# Reshaping a minibinder against 3-aminobutyryl-CoA ammonia lyase

An arginine on an accessible β-strand marks this site on 3-aminobutyryl-CoA ammonia lyase from Micrococcales, offering a partner hydrogen bonds and a long side chain to lean against. Every structure and binding effect described here is computed, not measured.

Target sequence: MERVLLVRVPASAAHYGGGLVDGAFVLRLFGDALTFVSCRDDGDEGLLASYVDVQFSEPVSPGDFLAIACGEESRTRLSRTYSLVATRQGRLRKGQARASAAEARMEVGPAIATATARVVVPVAAVREAESRAPRS

Starting binder, 63 residues: MKKKYDVYILDEDGEYILIDEEVDTLEEAFDAILNYYMEEGMTEEEALEKIDNTEIVILIHEN

Here is the predicted structure of the unmutated complex.
Amino acid sequence: MERVLLVRVPASAAHYGGGLVDGAFVLRLFGDALTFVSCRDDGDEGLLASYVDVQFSEPVSPGDFLAIACGEESRTRLSRTYSLVATRQGRLRKGQARASAAEARMEVGPAIATATARVVVPVAAVREAESRAPRS
Amino acid sequence: MKKKYDVYILDEDGEYILIDEEVDTLEEAFDAILNYYMEEGMTEEEALEKIDNTEIVILIHEN
Repeated sequence: MERVLLVRVPASAAHYGGGLVDGAFVLRLFGDALTFVSCRDDGDEGLLASYVDVQFSEPVSPGDFLAIACGEESRTRLSRTYSLVATRQGRLRKGQARASAAEARMEVGPAIATATARVVVPVAAVREAESRAPRS
Repeated sequence: MKKKYDVYILDEDGEYILIDEEVDTLEEAFDAILNYYMEEGMTEEEALEKIDNTEIVILIHEN
């Protein structure tokens, strides 16, 4: 399991008057992380086929720094199954200064959201990778 | 040896804009975004307000 993204939640992500962020915001971050991982590992953005188990365990607030971690659980020739975990790393407050100091004191807490995702890699990308490995 | 950051912002159309690559700290990442907005003609005060409403996305990678 590897941290892929660190995202600062903008003030505009909050619901009117509540200061809370929709779970859909976090789910989009999972999609972004999958795209980066698929590009890095498979040379293609991949196609998100499904989520299997999505849990939202903690609220998210504007100013939060969310770490999105991704790890490959399994693969077939044309598909990859990934675990995704979002964790709050810290919060930017009071004039934006010293966000790096907050990061250095990483929060060790429960996941704020988790999911399992299946990504499909286009046949052309898989065939190109296989042609670079001429063994049977 | 230490992690490096590629710094993006998300525009209103949902597109990633690359601001800087291979920066070492979040402070450098924020400074790069501030400079980006000021180079577009914003005052520092305007740029800081814009940053508060900007989704900042940092890709973490190893060198």

The binder's third strand pairs with the target's strand through backbone hydrogen bonds to Val4, Leu6 and that arginine, Arg8. On one side lies a target helix bearing Phe25, Arg28, Asp32 and Phe36; on the other are the target's Phe65 and a loop containing Ala97 and Arg98. Each round makes one or more swaps in the binder and is compared with the reference, the best design so far.

## Round 1: L59I

Binder Leu59, in the third strand, rests against target Phe36. With isoleucine there, the design ranks worse and the swap is dropped. Ile59 still reaches Phe36, but binder Tyr16 and Ile60 shift their contacts. Isoleucine branches closer to the backbone than leucine, which may disturb the neighbouring fit.

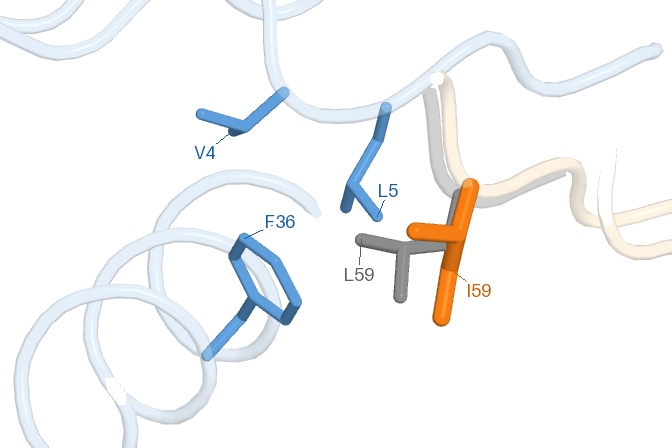
L59I beside target Val4, Leu5 and Phe36, with the old side chain gray, the new one orange and target residues blue. In every panel, a dashed line is a polar contact in that particular model; the discussion ignores those that don't recur across predictions.

## Round 2: L48F, V57I and L59I

Binder Leu48, in the second helix, has no lasting target contact, while Val57 and Leu59 touch target Val7 and Phe36. The combination is less likely to bind, by the model, and is discarded. The binder cannot be placed reliably, so there are no contacts to interpret, although L59I was already unfavorable alone.

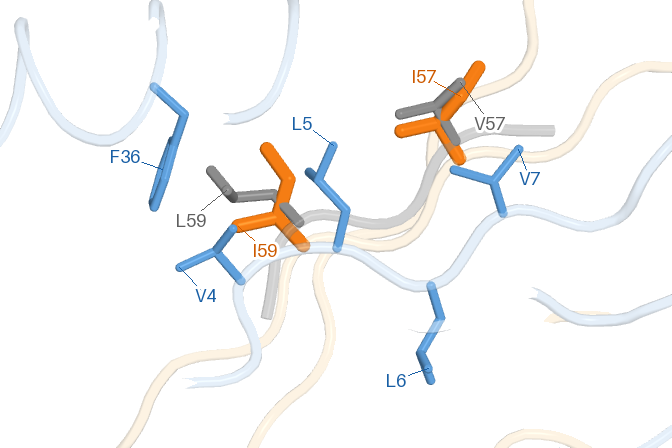
L59I and V57I with target Val4, Leu5, Leu6, Val7 and Phe36.

## Round 3: E55W and I56L

Binder Glu55, in the loop before the third strand, lies against target Val7, Pro10 and Phe25, forming a salt bridge with Arg28 but also approaching the like-charged Asp32. Binder Ile56 pairs with and leans on target Arg8. The modelled interaction gets much stronger, and this design becomes the reference.

Trp55 spreads across target Val7, Val9, Pro10, Ala13 and Phe25, while Leu56 preserves the Arg8 contacts. Binder Gly14 and Asn53 gain hydrogen bonds to target Arg28 and Ser12. A broad ring probably suits this nonpolar patch better than a carboxylate, and it removes the repulsion with Asp32, though the two swaps are not tested separately.

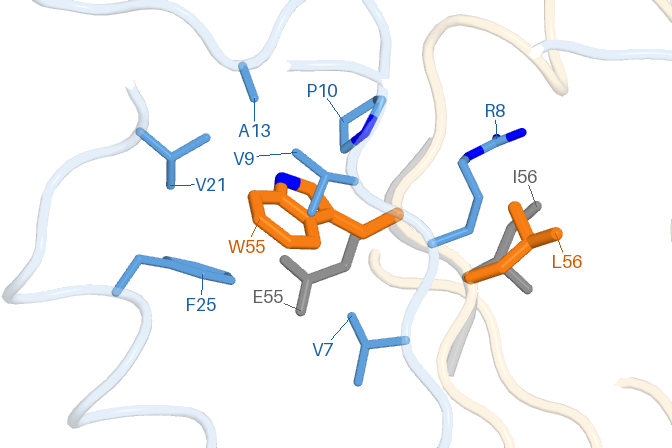
E55W and I56L among target Val7, Arg8, Val9, Pro10, Ala13 and Phe25.

## Round 4: Y8M, D31F and L59K

Binder Tyr8, in the first strand, grazes target Phe36, and Asp31, in the first helix, has no stable partner. Leu59 now touches target Val4, Leu5 and Phe36. The set is predicted to be tolerated, without gain, so the reference stands. Met8 and Lys59 both meet Phe36, and Phe31 brushes target Arg98. Lysine's flexible hydrocarbon stem may partly stand in for leucine.

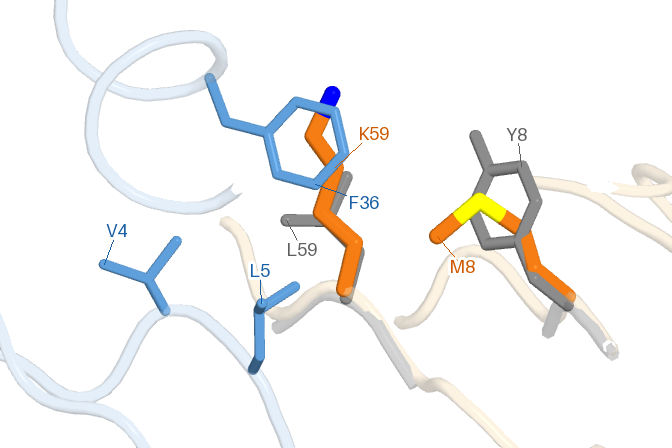
L59K and Y8M near target Val4, Leu5 and Phe36.

## Round 5: V57I

Binder Val57, in the third strand, contacts target Leu5 and Val7. The swap is predicted to be advantageous and is carried forward. Ile57 has the same partners, and binder Trp55 additionally reaches target Val21. The extra carbon probably fills the nonpolar space more fully while retaining the branching that suits a strand. Round 2 included this swap too, showing how a combination can mask a useful change.

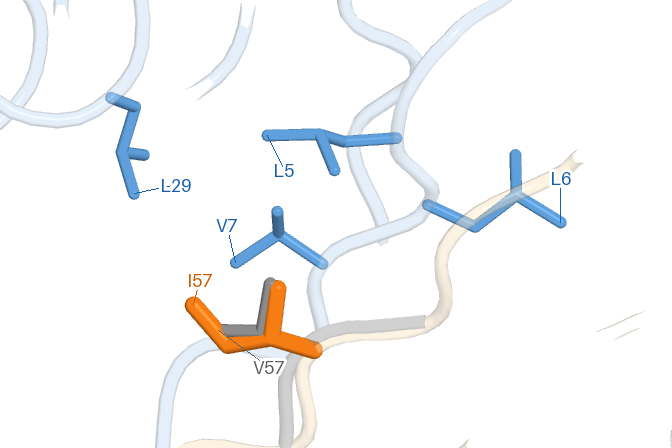
V57I beside target Leu5, Leu6, Val7 and Leu29.

## Round 6: E27K, F30M and I58F

In the binder's first helix, Glu27 has no persistent contact and Phe30 touches target Ala97 and Arg98. Binder Ile58 makes a backbone hydrogen bond with target Leu6. The modelled interface improves, and all three swaps enter the reference.

Phe58 keeps the hydrogen bond and lays its ring against target Leu6 and Phe65. Met30 retains Ala97, and Lys27 just reaches target Ala99. The added nonpolar packing is a plausible source of the gain, but no swap is isolated.

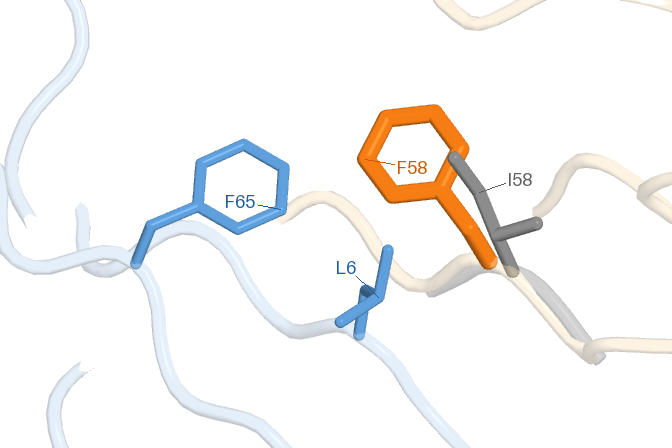
I58F next to target Leu6 and Phe65.

## Round 7: D31Q, E44L and L56I

Binder Asp31 skims target Arg98, with which Glu44, in the second helix, forms a salt bridge. Binder Leu56 lies along target Arg8. This variant ranks worse and is set aside. Ile56 keeps the Arg8 contacts, but Gln31 and Leu44 find no partner, and binder Leu48 and Ile51 leave target Ala97. Removing two acids near an arginine could contribute, as could the changed shape at 56.

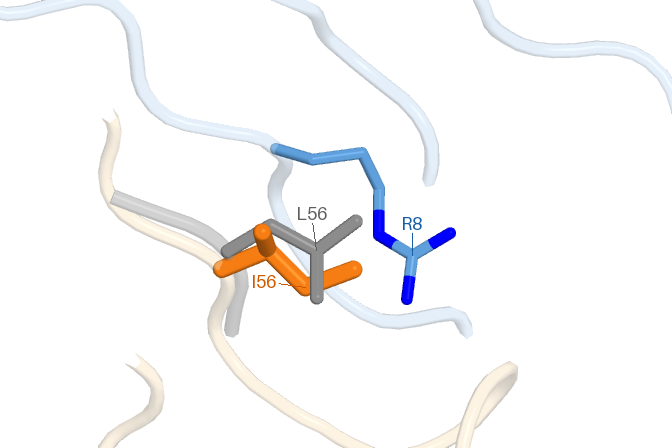
L56I alongside target Arg8.

## Round 8: Y5K, Y16H and T25E

Binder Tyr5, in the first strand, touches target Leu6. Tyr16, in the second, hydrogen-bonds to target Asp32 and rests against it and Phe36, while the binder's loop residue Thr25 grazes target Glu103. The modelled interaction gets weaker, leaving the reference unchanged. His16 retains only the hydrogen bond, and Lys5 and Glu25 make no lasting contact. Lost aromatic packing is a likely cost.

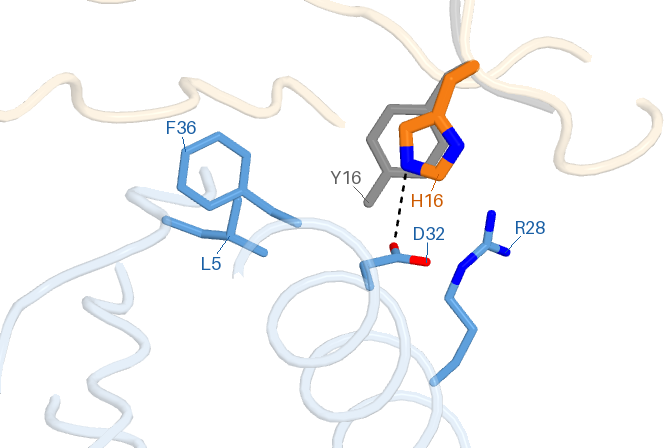
Y16H with target Leu5, Arg28, Asp32 and Phe36.

## Round 9: E44P and F58Y

Binder Glu44 pairs with target Arg98, and Phe58 sits against target Leu6 and Phe65. Together the swaps are predicted to be damaging, and neither is kept. Pro44 cannot form the salt bridge, and Tyr58 holds Leu6 but loses Phe65. A hydroxyl may fit poorly in this nonpolar spot, though proline could also disturb the helix.

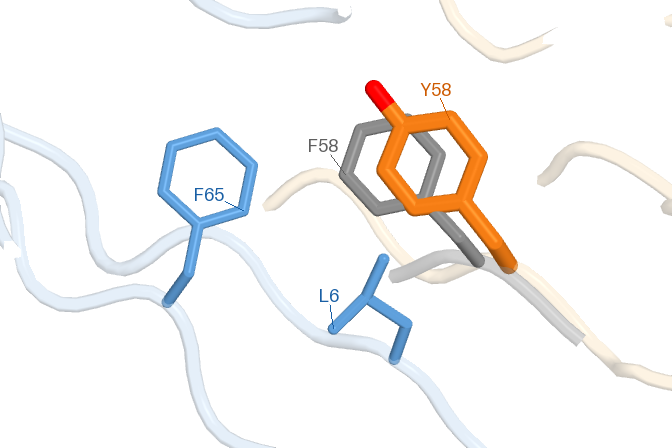
F58Y beside target Leu6 and Phe65.

## Round 10: D24E

Binder Asp24 occupies a loop and makes no sustained target contact. The design ranks about the same, so the reference is retained. Glu24 also stays clear of the target, as might be expected when a charge outside the interface is merely lengthened.

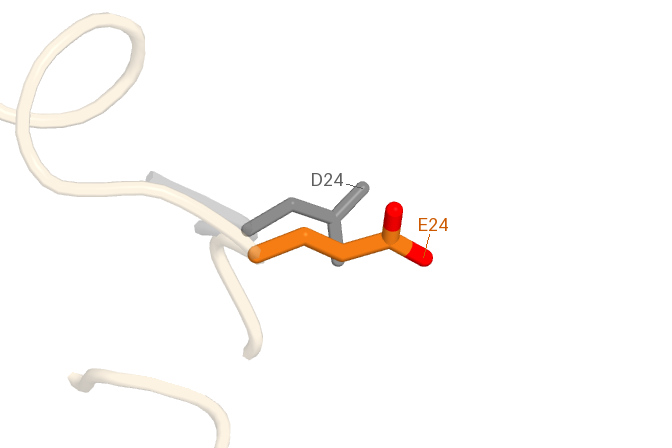
D24E, with no target residue close enough to be drawn.

## Round 11: L10D and D24H

Binder Leu10, in the first strand, lightly contacts target Phe25 and Arg28, while Asp24 has no partner. The modelled interface deteriorates, and the pair is dropped. Asp10 gains a salt bridge with Arg28, and His24 remains out of contact. The new ion pair may not repay the cost of stripping water from a charge near Phe25.

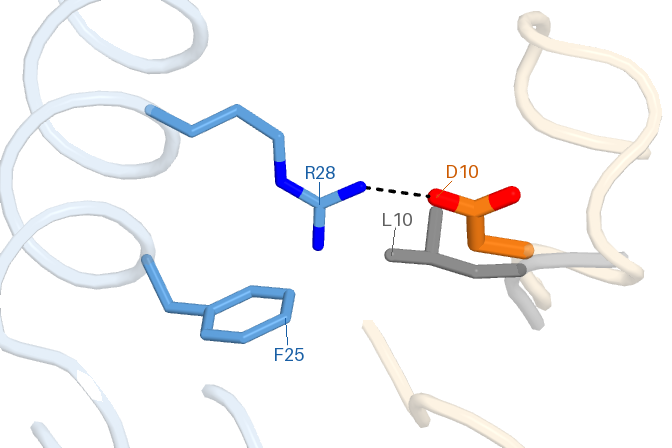
L10D near target Phe25 and Arg28.

## Round 12: L10Q and N53A

Binder Leu10 again starts at the edge of target Phe25 and Arg28, and Asn53, in the second helix, rests on target Ser12. By the model, this variant is less likely to bind, and it is not adopted. Gln10 only brushes Arg28, and Ala53 only skims target Pro10 and Ser12. Binder Tyr16 and Phe58 also lose target Phe36 and Phe65, suggesting a generally looser fit.

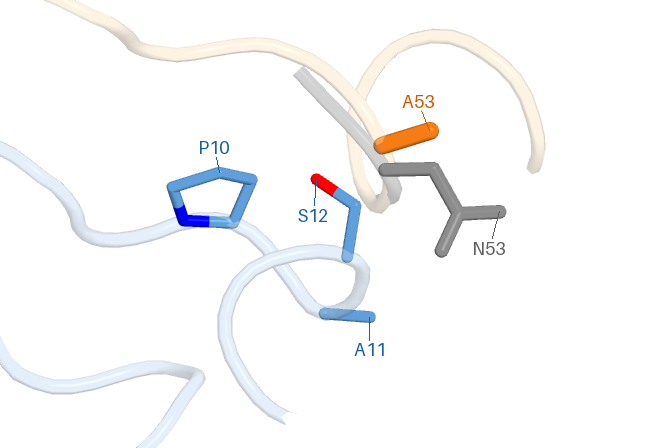
N53A beside target Pro10, Ala11 and Ser12.

## Round 13: L10K and I60V

Binder Leu10 borders target Phe25 and Arg28. Ile60, in the third strand, pairs with target Val4 and touches Arg3, Val4 and Leu6. The result ranks worse, so the reference stays. Lys10 brings a positive charge near Arg28, which loses its hydrogen bond to binder Gly14. Val60 keeps Val4 but trades Arg3 and Leu6 for Leu5. Repulsion and a shorter reach could both contribute.

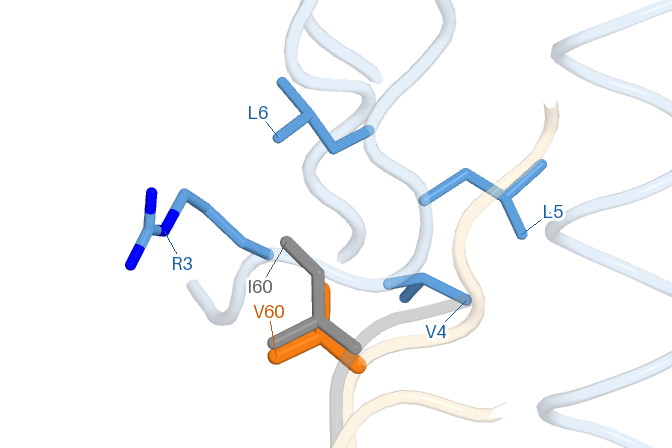
I60V along target Arg3, Val4, Leu5 and Leu6.

## Round 14: Y8H, D31E and I51E

Binder Tyr8 touches target Phe36, and Asp31 grazes target Arg98. Ile51, in the second helix, contacts target Ala97 and hydrogen-bonds through its backbone to Arg8. The modelled interaction is essentially unchanged, and the swaps are not carried forward.

Glu51 keeps the backbone bond, but the other contacts at these positions disappear, as does binder Glu44's salt bridge. These contacts therefore seem dispensable, which cautions against blaming rounds 7 and 9 on that salt bridge alone.

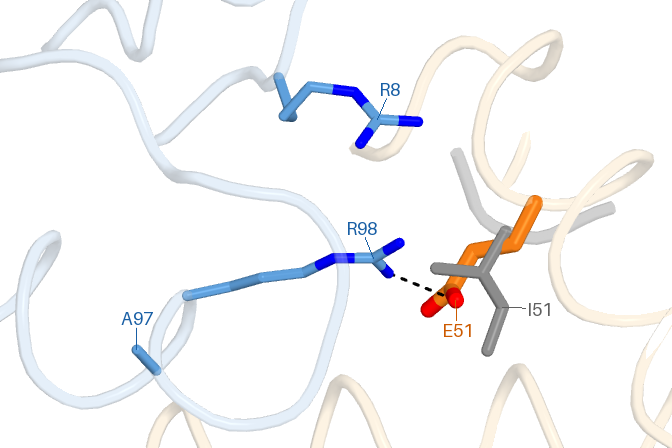
I51E with target Arg8, Ala97 and Arg98.

## Round 15: Y16W, I57T and L59F

Binder Tyr16 engages target Asp32 and Phe36, Ile57 touches Val7, and Leu59 meets Leu5 and Phe36. The modelled interface deteriorates sharply, and the design is discarded. Trp16 keeps only the Asp32 hydrogen bond, Thr57 exchanges Val7 for Leu5, and Phe59 extends to Asp32. Two larger rings may crowd the target helix, while threonine puts a hydroxyl in nonpolar surroundings.

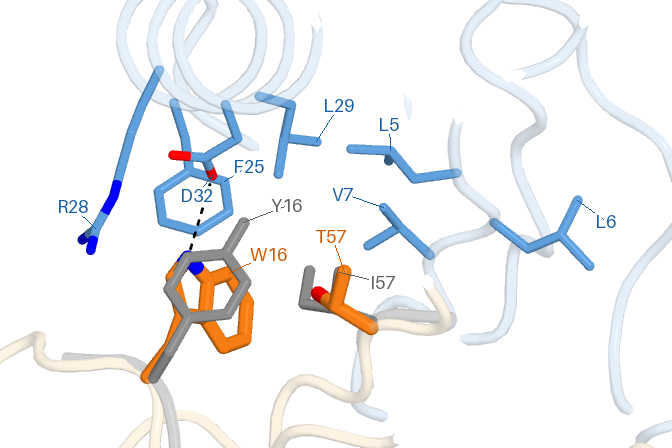
Y16W and I57T among target Leu5, Val7, Phe25, Arg28, Leu29 and Asp32.

## Round 16: Y5R, L10M and L59I

Binder Tyr5 contacts target Leu6, Leu10 skims Phe25 and Arg28, and Leu59 lies against Leu5 and Phe36. This combination ranks far worse and is not kept. Met10 makes fuller contact and Ile59 retains its partners, but Arg5 has none. Binder Leu26 leaves Leu6, and Tyr8 and Tyr16 leave Phe36, so packing appears to loosen on both sides of the paired strands.

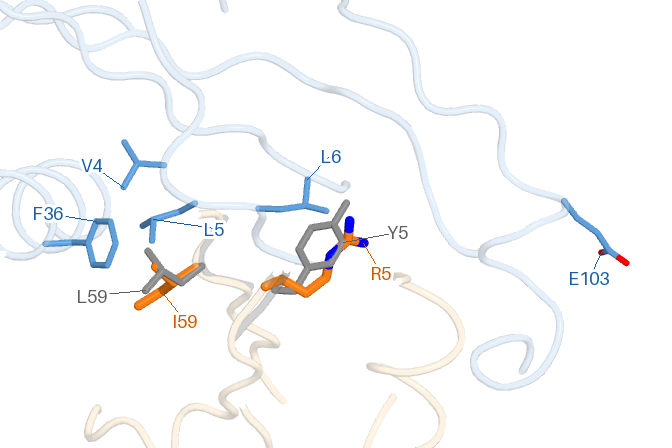
L59I and Y5R with target Val4, Leu5, Leu6, Phe36 and Glu103.

## Round 17: Y16H and I60D

Binder Tyr16 touches target Asp32 and Phe36, and Ile60 covers target Arg3, Val4 and Leu6. The modelled interaction weakens, and the reference holds. His16 again keeps only its hydrogen bond. Asp60 forms a salt bridge with Arg3 but gives up Leu6, and binder Phe58 loses target Phe65. The ion pair apparently cannot offset the lost packing.

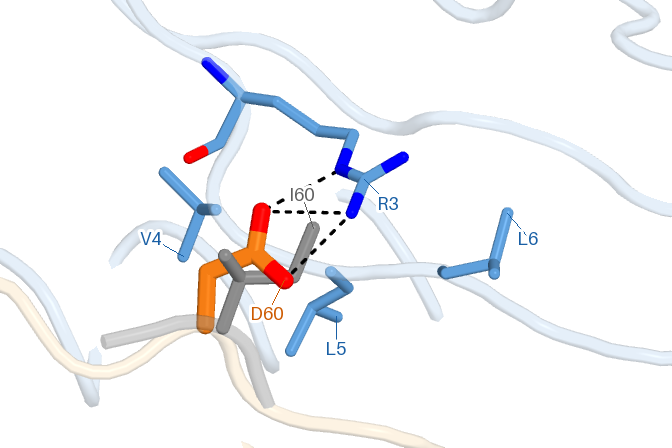
I60D beside target Arg3, Val4, Leu5 and Leu6.

## Round 18: F58I and L59I

Binder Phe58 contacts target Leu6 and Phe65, and Leu59 contacts Leu5 and Phe36. The pair is predicted to be highly damaging and is dropped. Ile58 misses Phe65, Ile59 misses Leu5, and binder Tyr8 and Tyr16 separate from Phe36. The setback exceeds that of L59I alone, supporting a role for the ring at 58, although round 1 used a different reference.

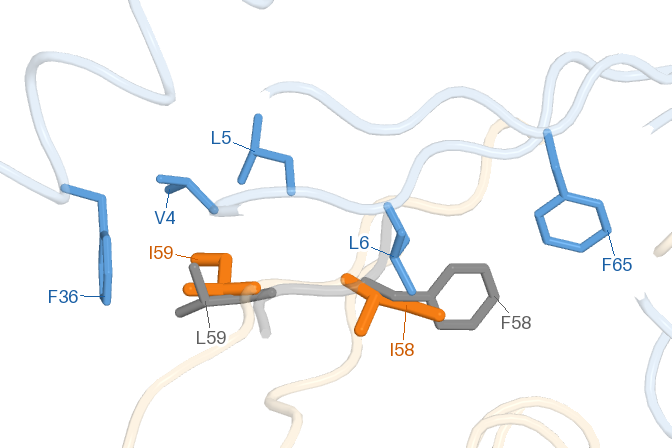
F58I and L59I with target Val4, Leu5, Leu6, Phe36 and Phe65.

## Round 19: Y5P, W55F and F58Y

Binder Tyr5 touches target Leu6, Trp55 covers Val7, Val9, Pro10 and Phe25, and Phe58 meets Leu6 and Phe65. The variant is far less likely to bind, by the model, and is set aside. No dependable placement emerges, so contacts cannot explain the result. Proline may disrupt the first strand, and a smaller ring at 55 may cover too little.

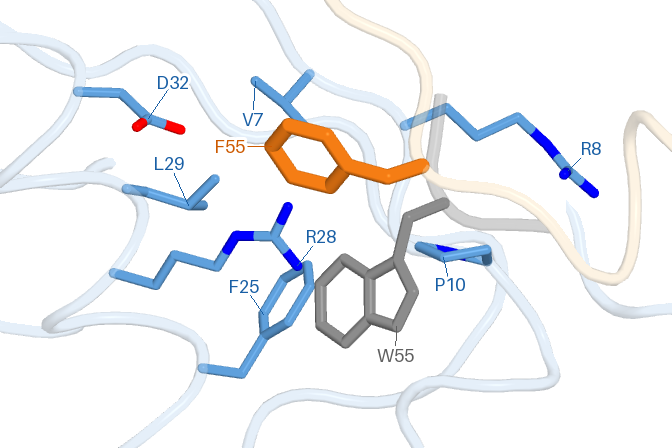
W55F among target Val7, Arg8, Pro10, Phe25, Arg28, Leu29 and Asp32.

## What this target wants

The best design is the reference from round 6, carrying E27K, F30M, E55W, I56L, V57I and I58F. It ranks far better than the start, and its interface is predicted with confidence.

Final sequence: MKKKYDVYILDEDGEYILIDEEVDTLKEAMDAILNYYMEEGMTEEEALEKIDNTWLIFLIHEN

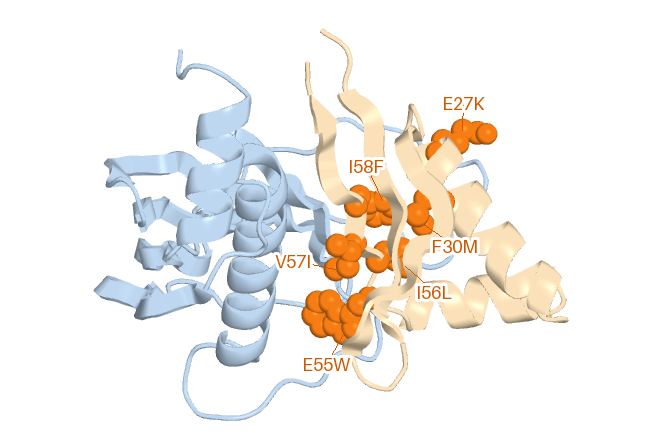
The whole final complex, with the target pale blue, the binder pale orange and side chains that differ from the start as orange spheres.

The predictions favor a binder strand paired with target Val4, Leu6 and Arg8 and lined with well-fitted nonpolar side chains. They favor tryptophan at binder position 55 over the target's Val7, Pro10 and Phe25, leucine at 56 along Arg8, isoleucine at 57 against Val7, and phenylalanine at 58 reaching Leu6 and Phe65. Leucine at 59, isoleucine at 60 and tyrosines at 5 and 16 complete the packing, with Tyr16 also hydrogen-bonding to target Asp32. Only the preferences for isoleucine over valine at 57 and leucine over isoleucine at 59 rest on single swaps; the rest are inferred from combinations.

Binder positions 8, 24, 31 and 51 appear more forgiving. The predictions argue against isoleucine at 59, polar replacements at 10, 57 or 58, and exchanging nonpolar contact for salt bridges to target Arg3 or Arg28.